# An antibody Fv against a DUF952 protein

The binder covers a patch made of a short helix, strand residues and neighbouring loops on a DUF952 domain-containing protein from Alphaproteobacteria. All structures and binding effects here are inferred by computation, not observed.

Target sequence: MRIYKVFRTAEWRELDEAGETQGAPVDLKDGFIHFSTKDQLGGTLAKHFPGEHGLTLAAVETGSLGDDLRWEEARDGAQFPHLYRALKRDEVVWHTELPRDGVDTLTLGDE

Starting design: VH: EVQLVESGGGLIQPGGSLRLSCAASGLTLGNRMMSWVRQAPGKGLEWVSVIINTSITFYADSVKGRFTISRDNSKNTLYLQMNSLRAEDTAVYYCARKDTYDISWGQGTLVTVSS VL: DIQMTQSPSSLSASVGDRVTITCQASQDISDNVNWYQQKPGKAPKLLIYDASYLATGVPSRFSGSGSGTDFTFTISSLQPEDIATYYCQQSLEPLRTFGQGTRLEIK

The two are predicted to dock like this:
Amino acid sequence: MRIYKVFRTAEWRELDEAGETQGAPVDLKDGFIHFSTKDQLGGTLAKHFPGEHGLTLAAVETGSLGDDLRWEEARDGAQFPHLYRALKRDEVVWHTELPRDGVDTLTLGDE
Amino acid sequence: EVQLVESGGGLIQPGGSLRLSCAASGLTLGNRMMSWVRQAPGKGLEWVSVIINTSITFYADSVKGRFTISRDNSKNTLYLQMNSLRAEDTAVYYCARKDTYDISWGQGTLVTVSS
Amino acid sequence: DIQMTQSPSSLSASVGDRVTITCQASQDISDNVNWYQQKPGKAPKLLIYDASYLATGVPSRFSGSGSGTDFTFTISSLQPEDIATYYCQQSLEPLRTFGQGTRLEIK
């Protein structure tokens, strides 16, 4: 199963240069790395990245993450994937810059 | 039921060392965000240290260089190594475990630093 | 460090009263504030997370509001069991900070 992380420029650069990341500031404050499924991406962008540019979408396969990936209920009842460790650069299957109008116009065809 | 039990508190002289433990039962600590929070007698709460995952740690300025937070997931236990203790470190020390939207607390262990 | 300034430091009210406690952050923290209750001799208990969300099992007379730097905690109808000290706490940074606390007493 494929899950996605939205990075700001500096956050992606950290992962790309260091080979791993402990997450964005929001991930550190919550104590785990936030991911979204394909169907959750629109909500993530609208709620947490409204009107932002310079975003990188990174795709990761759940099978590569092991037992540190947990599916946990958000306050609306939906299950979200949370990673309780650093994300490694080599676990990113692909990445792309998000277009200005977000995921709605982006085909996730690199499946 | 989830329980967090602190131990290792006691009376120690200034300059001494003490190691606190927080043992969990009813769940695994895993890589959950864990904290030590202290409260001096009659005073407010102070967040002392945080561990995220296995190795990302944060410390209050008042304890940096003297205190070390660590965990041993094989023993389901959180630790606080306290060195170079001072009178102002006298407090009840709580461990706390963050869940997604909730937080679990132990009942605390008293550390008294006095000549 | 983000400073949390809580007001008032103590408060006395009657059963049934509406009680309001305020907290100001030294910088914009969005909605990253929690509210705790601590009864004498007990560990703190989370009441409100992310400014306005009620923690599991917490009575609906407790509520929170605010965003940015100014936050409010309210007990809509004070009950005798609400005697406690209340703390705001910023949750923006991994190392949290508490307000000074508000001691609530019943007249």

Residues are numbered sequentially along each chain, not by an antibody convention. Each candidate is made from, and compared with, the best design so far.

## The heavy-chain CDR3 loop

Problem: With valine in place of heavy-chain Thr100, is the predicted binder better, worse or equivalent?

Solution: Better. Threonine only grazes the target's Phe32, Glu72, Glu73 and His82, whereas valine packs against Glu72 and His82. Exchanging a hydroxyl for a methyl probably suits this spot by adding nonpolar contact at nearly constant size. Val100 is carried forward.

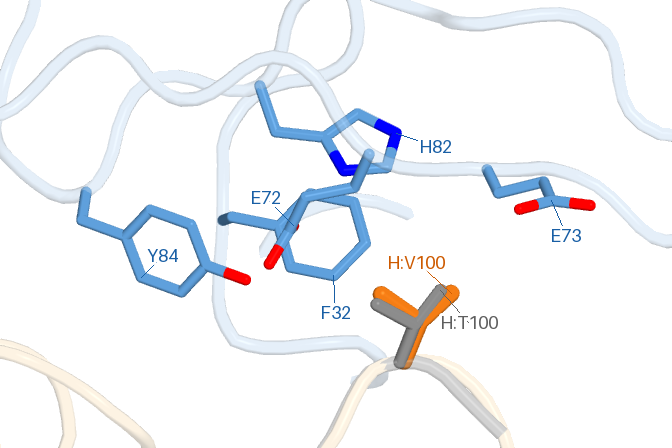
Valine (orange) in place of heavy-chain Thr100 (gray), with the target's Phe32, Glu72, Glu73, His82 and Tyr84 in blue. Throughout, dashed lines are the polar contacts of just the one model drawn; only those that persist from model to model count as bonds in the text.

Problem: Does proline in place of heavy-chain Asp99 sacrifice predicted binding strength?

Solution: Yes. Aspartate lies near the like-charged Glu72 of the target, and proline makes no lasting contact. Removing a repulsion should help, so the contacts do not explain the loss; proline may distort the loop. Asp99 stays.

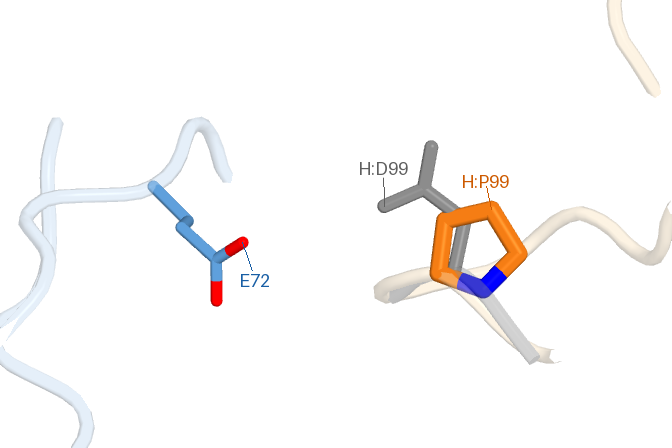
Proline in place of heavy-chain Asp99, near the target's Glu72.

Problem: How does histidine in place of heavy-chain Tyr101 compare with the best design so far in predicted affinity?

Solution: It falls far short. Tyrosine rests against the target's Ala74 and Arg75, while histidine holds no consistent contact and the binder sits differently. The larger ring may help anchor the complex, and Tyr101 stays.

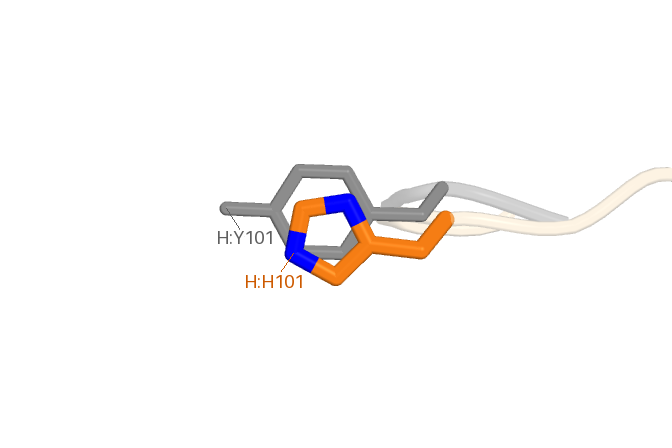
Histidine in place of heavy-chain Tyr101, with the earlier binder overlaid on the new pose.

## Light-chain CDR2 and heavy-chain CDR1 and CDR2

Problem: If only gains in predicted binding count, does phenylalanine in place of light-chain Tyr53 qualify?

Solution: It does not; predicted binding is essentially flat. Both rings lie against the target's Arg75, suggesting that the hydroxyl adds little. Tyr53 stays.

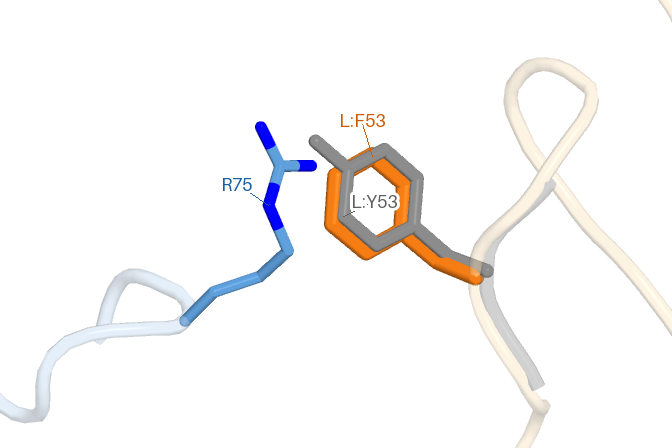
Phenylalanine in place of light-chain Tyr53, beside the target's Arg75.

Problem: What impact does proline in place of heavy-chain Thr28, in CDR1, have on computed binding strength?

Solution: Hardly any. Neither residue keeps contact with the target. The backbone of heavy-chain Gly30 gains a hydrogen bond to the target's Arg70, without evident benefit. Thr28 stays.

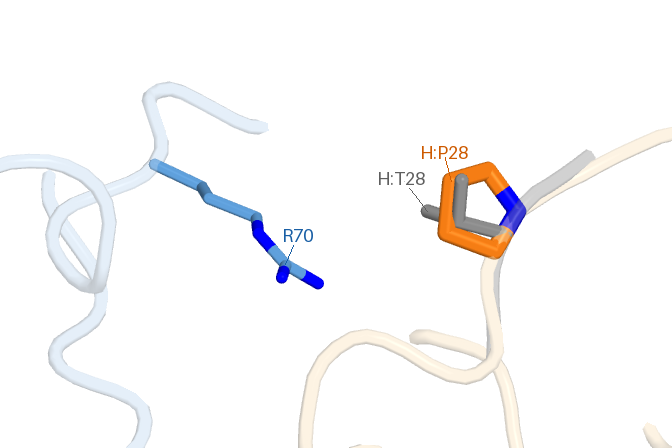
Proline in place of heavy-chain Thr28, with the target's Arg70.

Problem: Is the modelled binder better, worse or equivalent with aspartate in place of heavy-chain Ile56, in CDR2?

Solution: Far worse. Isoleucine packs against the target's Gln22; with aspartate, the complex cannot be placed reliably, so its contacts are unknown. A short, charged side chain plausibly loses that packing and is costly to withdraw from water. Ile56 stays.

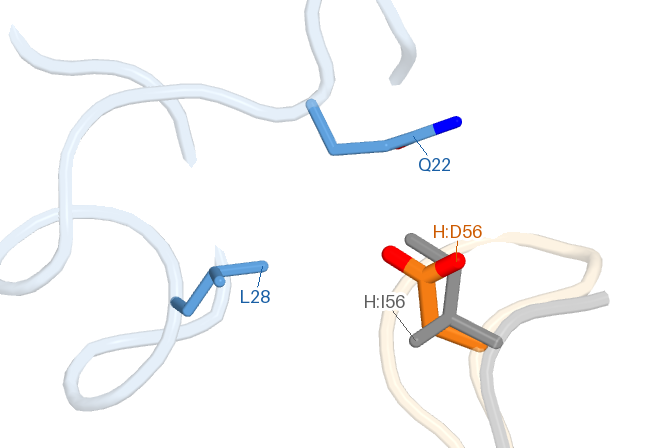
Aspartate in place of heavy-chain Ile56, overlaid on the earlier pose near the target's Gln22 and Leu28.

Problem: Does lysine in place of heavy-chain Gly30, in CDR1, give up predicted binding strength?

Solution: It does. Glycine brushes the target's Arg70, and lysine only brushes its Asp68, forming no salt bridge. Such faint contacts leave the cause uncertain: a positive charge near Arg70 or the loss of glycine's flexibility could be responsible. Gly30 stays.

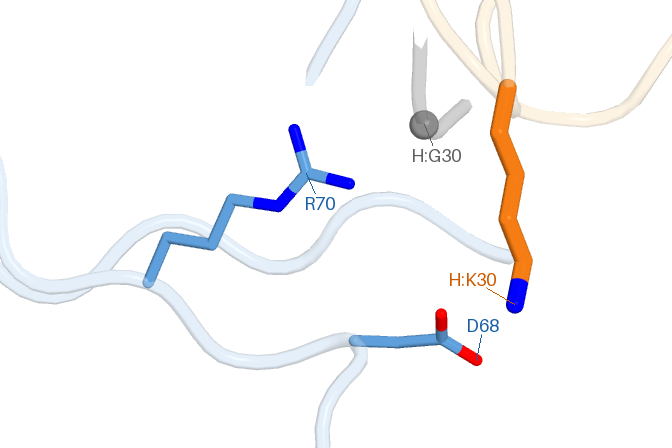
Lysine in place of heavy-chain Gly30, near the target's Asp68 and Arg70.

## Light-chain CDR3 and heavy-chain CDR1

Problem: How does phenylalanine in place of light-chain Pro94 compare with the best design so far in expected affinity?

Solution: It falls well behind. Proline sits against Leu28 in the target's helix, while the phenylalanine candidate finds no dependable pose. The bulky ring may not fit, or the loop may need proline's rigidity. Pro94 stays.

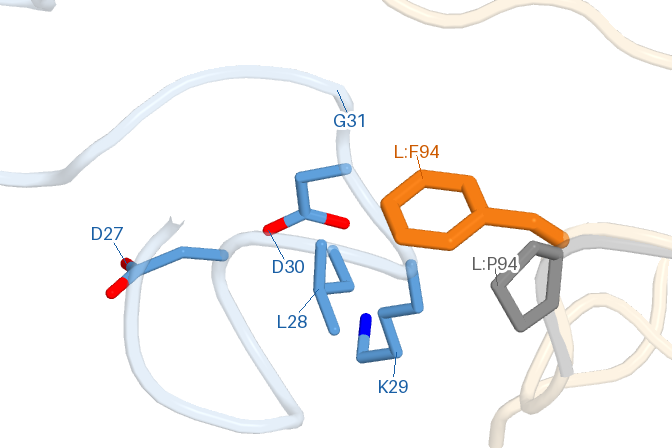
Phenylalanine in place of light-chain Pro94, overlaid on the earlier pose beside target residues Asp27 to Gly31.

Problem: Does serine in place of heavy-chain Thr28 qualify as an improvement in predicted binding?

Solution: No, predicted binding stays level. Like threonine and proline, serine has no persistent target contact, and the backbone hydrogen bond from heavy-chain Gly30 to the target's Arg70 appears again. The position seems tolerant, and Thr28 stays.

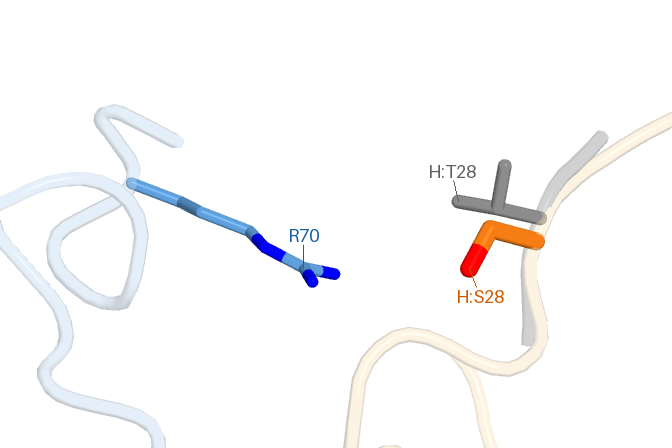
Serine in place of heavy-chain Thr28, with the target's Arg70.

Problem: What does asparagine in place of light-chain Ser91 do to modelled binding strength?

Solution: It leaves it about the same. Both small polar residues only skim the target's Lys29, so there is probably little to gain or lose between them. Ser91 stays.

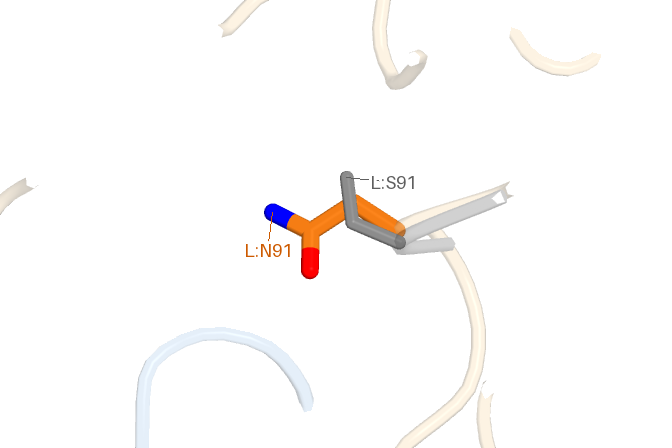
Asparagine in place of light-chain Ser91.

Problem: Does methionine in place of light-chain Pro94 make a better, worse or equivalent binder in the prediction?

Solution: A much worse one. Methionine keeps proline's contact with the target's Leu28 and also reaches Lys29, but the salt bridge between light-chain Asp50 and the target's Arg75 disappears. Together with the phenylalanine result, this suggests that a compact, rigid residue here helps seat the light chain. Pro94 stays.

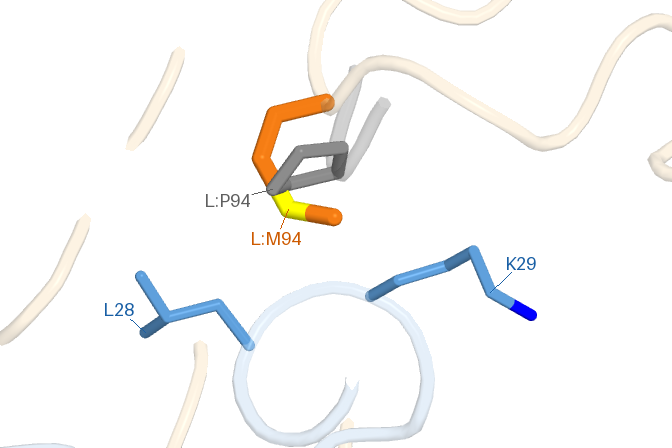
Methionine in place of light-chain Pro94, beside the target's Leu28 and Lys29.

## Heavy-chain CDR2 and light-chain CDR1 and CDR2

Problem: Is predicted binding strength sacrificed with leucine in place of heavy-chain Asn53?

Solution: No, predicted strength improves. Asparagine hydrogen-bonds to the target's Gln22 and leans on Arg85. Leucine gives up the bond but packs against Gln22, Tyr84 and Arg85. The tyrosine ring and the carbon stems of the other two offer nonpolar surface, and covering it apparently outweighs the lost bond. Leu53 is carried forward alongside Val100.

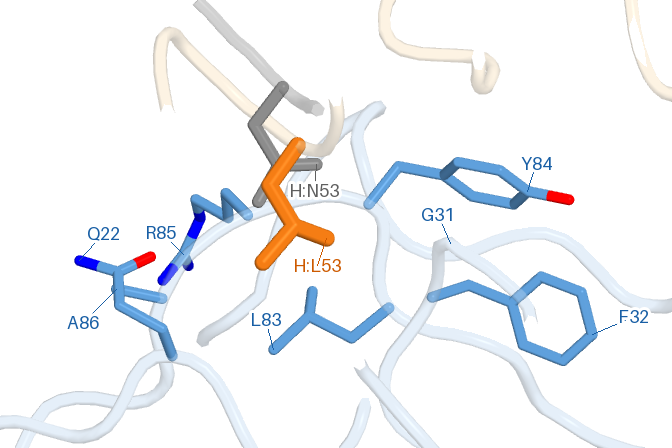
Leucine in place of heavy-chain Asn53, near the target's Gln22, Phe32, Tyr84 and Arg85.

Problem: How does aspartate in place of light-chain Asn32, in CDR1, compare with the best design so far in computed affinity?

Solution: It matches it closely. Both residues pack against the target's Lys29, and asparagine's hydrogen bond to it becomes a salt bridge. The cost of stripping water from a charge may cancel the added attraction. Asn32 stays.

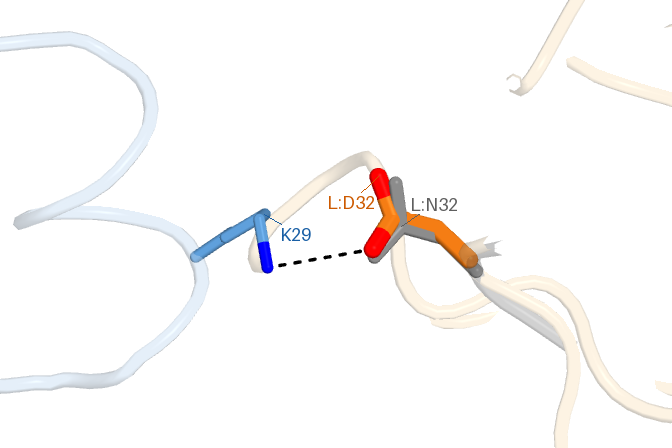
Aspartate in place of light-chain Asn32, beside the target's Lys29.

Problem: If a mutation must raise predicted binding, does leucine in place of light-chain Val33 qualify?

Solution: It does not; predicted binding barely moves. Neither side chain engages the target steadily, and the slightly larger one seems to be accommodated within the antibody. Val33 stays.

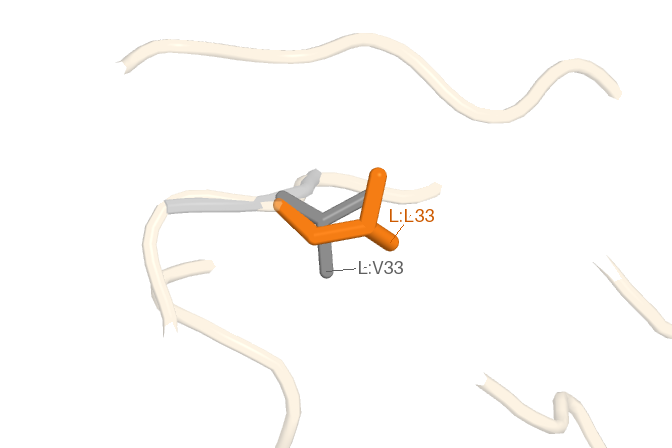
Leucine in place of light-chain Val33.

Problem: What is the impact of tyrosine in place of light-chain Asp50, in CDR2, on expected binding strength?

Solution: Expected strength decreases. Aspartate forms a salt bridge with the target's Arg75. Tyrosine packs against that arginine and hydrogen-bonds to the target's Lys29 and Asp30, but these contacts seem not to repay the lost charge pair. Asp50 stays.

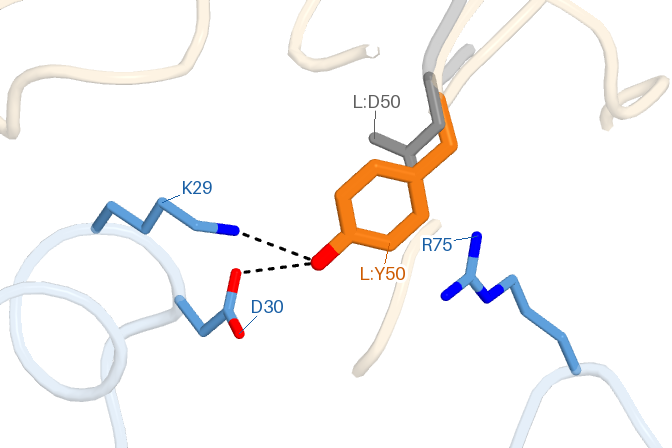
Tyrosine in place of light-chain Asp50, near the target's Lys29, Asp30 and Arg75.

Problem: Is the predicted binder better, worse or equivalent with phenylalanine in place of heavy-chain Leu53?

Solution: About equivalent. Phenylalanine keeps leucine's contacts with the target's Gln22, Tyr84 and Arg85 and adds Phe32. Leucine probably already supplies most of the useful nonpolar packing, and it stays.

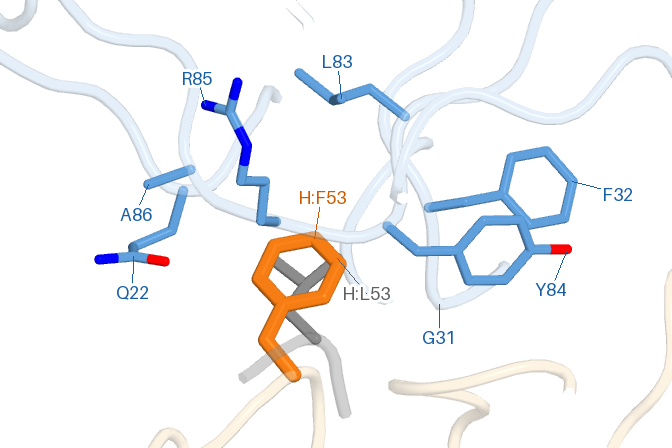
Phenylalanine in place of heavy-chain Leu53, near the target's Gln22, Phe32, Tyr84 and Arg85.

## The whole interface

The best design overall has valine in place of heavy-chain Thr100 and leucine in place of heavy-chain Asn53. It is predicted to bind far better than the start, with a confidently modelled interface.

Final design: VH: EVQLVESGGGLIQPGGSLRLSCAASGLTLGNRMMSWVRQAPGKGLEWVSVIILTSITFYADSVKGRFTISRDNSKNTLYLQMNSLRAEDTAVYYCARKDVYDISWGQGTLVTVSS VL: DIQMTQSPSSLSASVGDRVTITCQASQDISDNVNWYQQKPGKAPKLLIYDASYLATGVPSRFSGSGSGTDFTFTISSLQPEDIATYYCQQSLEPLRTFGQGTRLEIK

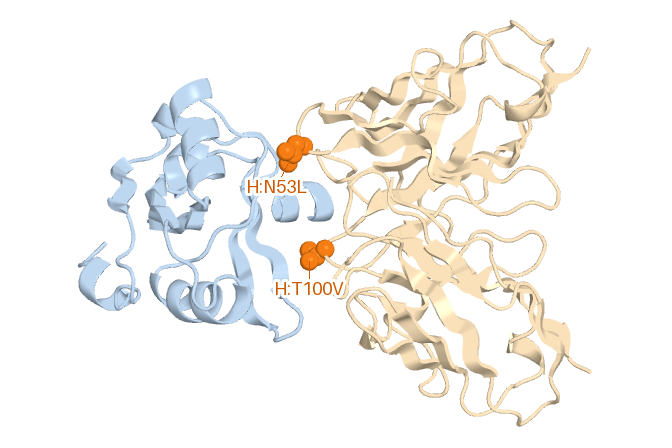
The final complex, with the target pale blue, the binder pale orange and the mutated side chains as orange spheres.

The predictions favor nonpolar side chains at three heavy-chain positions: valine at 100 against the target's Glu72 and His82, leucine or phenylalanine at 53 against its Gln22, Tyr84 and Arg85, and isoleucine at 56 against its Gln22. Around the target's Arg75, they favor heavy-chain Tyr101, the negative charge of light-chain Asp50 and an aromatic ring at light-chain 53. Along the helix, they favor light-chain Pro94 against the target's Leu28, and either asparagine or aspartate at light-chain 32 against its Lys29.

Other contacts persist but are untested by mutation. Heavy-chain Asn31 and Arg32 hold the target's Tyr84, and Arg32 also pairs with its Glu72. Heavy-chain Met33 and Ile52 cover the target's Gly31, while heavy-chain Lys98 and light-chain Arg96 hydrogen-bond to the helix backbone.

The predictions argue against bulkier residues at light-chain 94, tyrosine at light-chain 50 and, in the heavy chain, lysine at 30, aspartate at 56, proline at 99 and histidine at 101. Extra contacts alone promise no gain; what the predictions favor is closer nonpolar packing that leaves the existing anchors in place.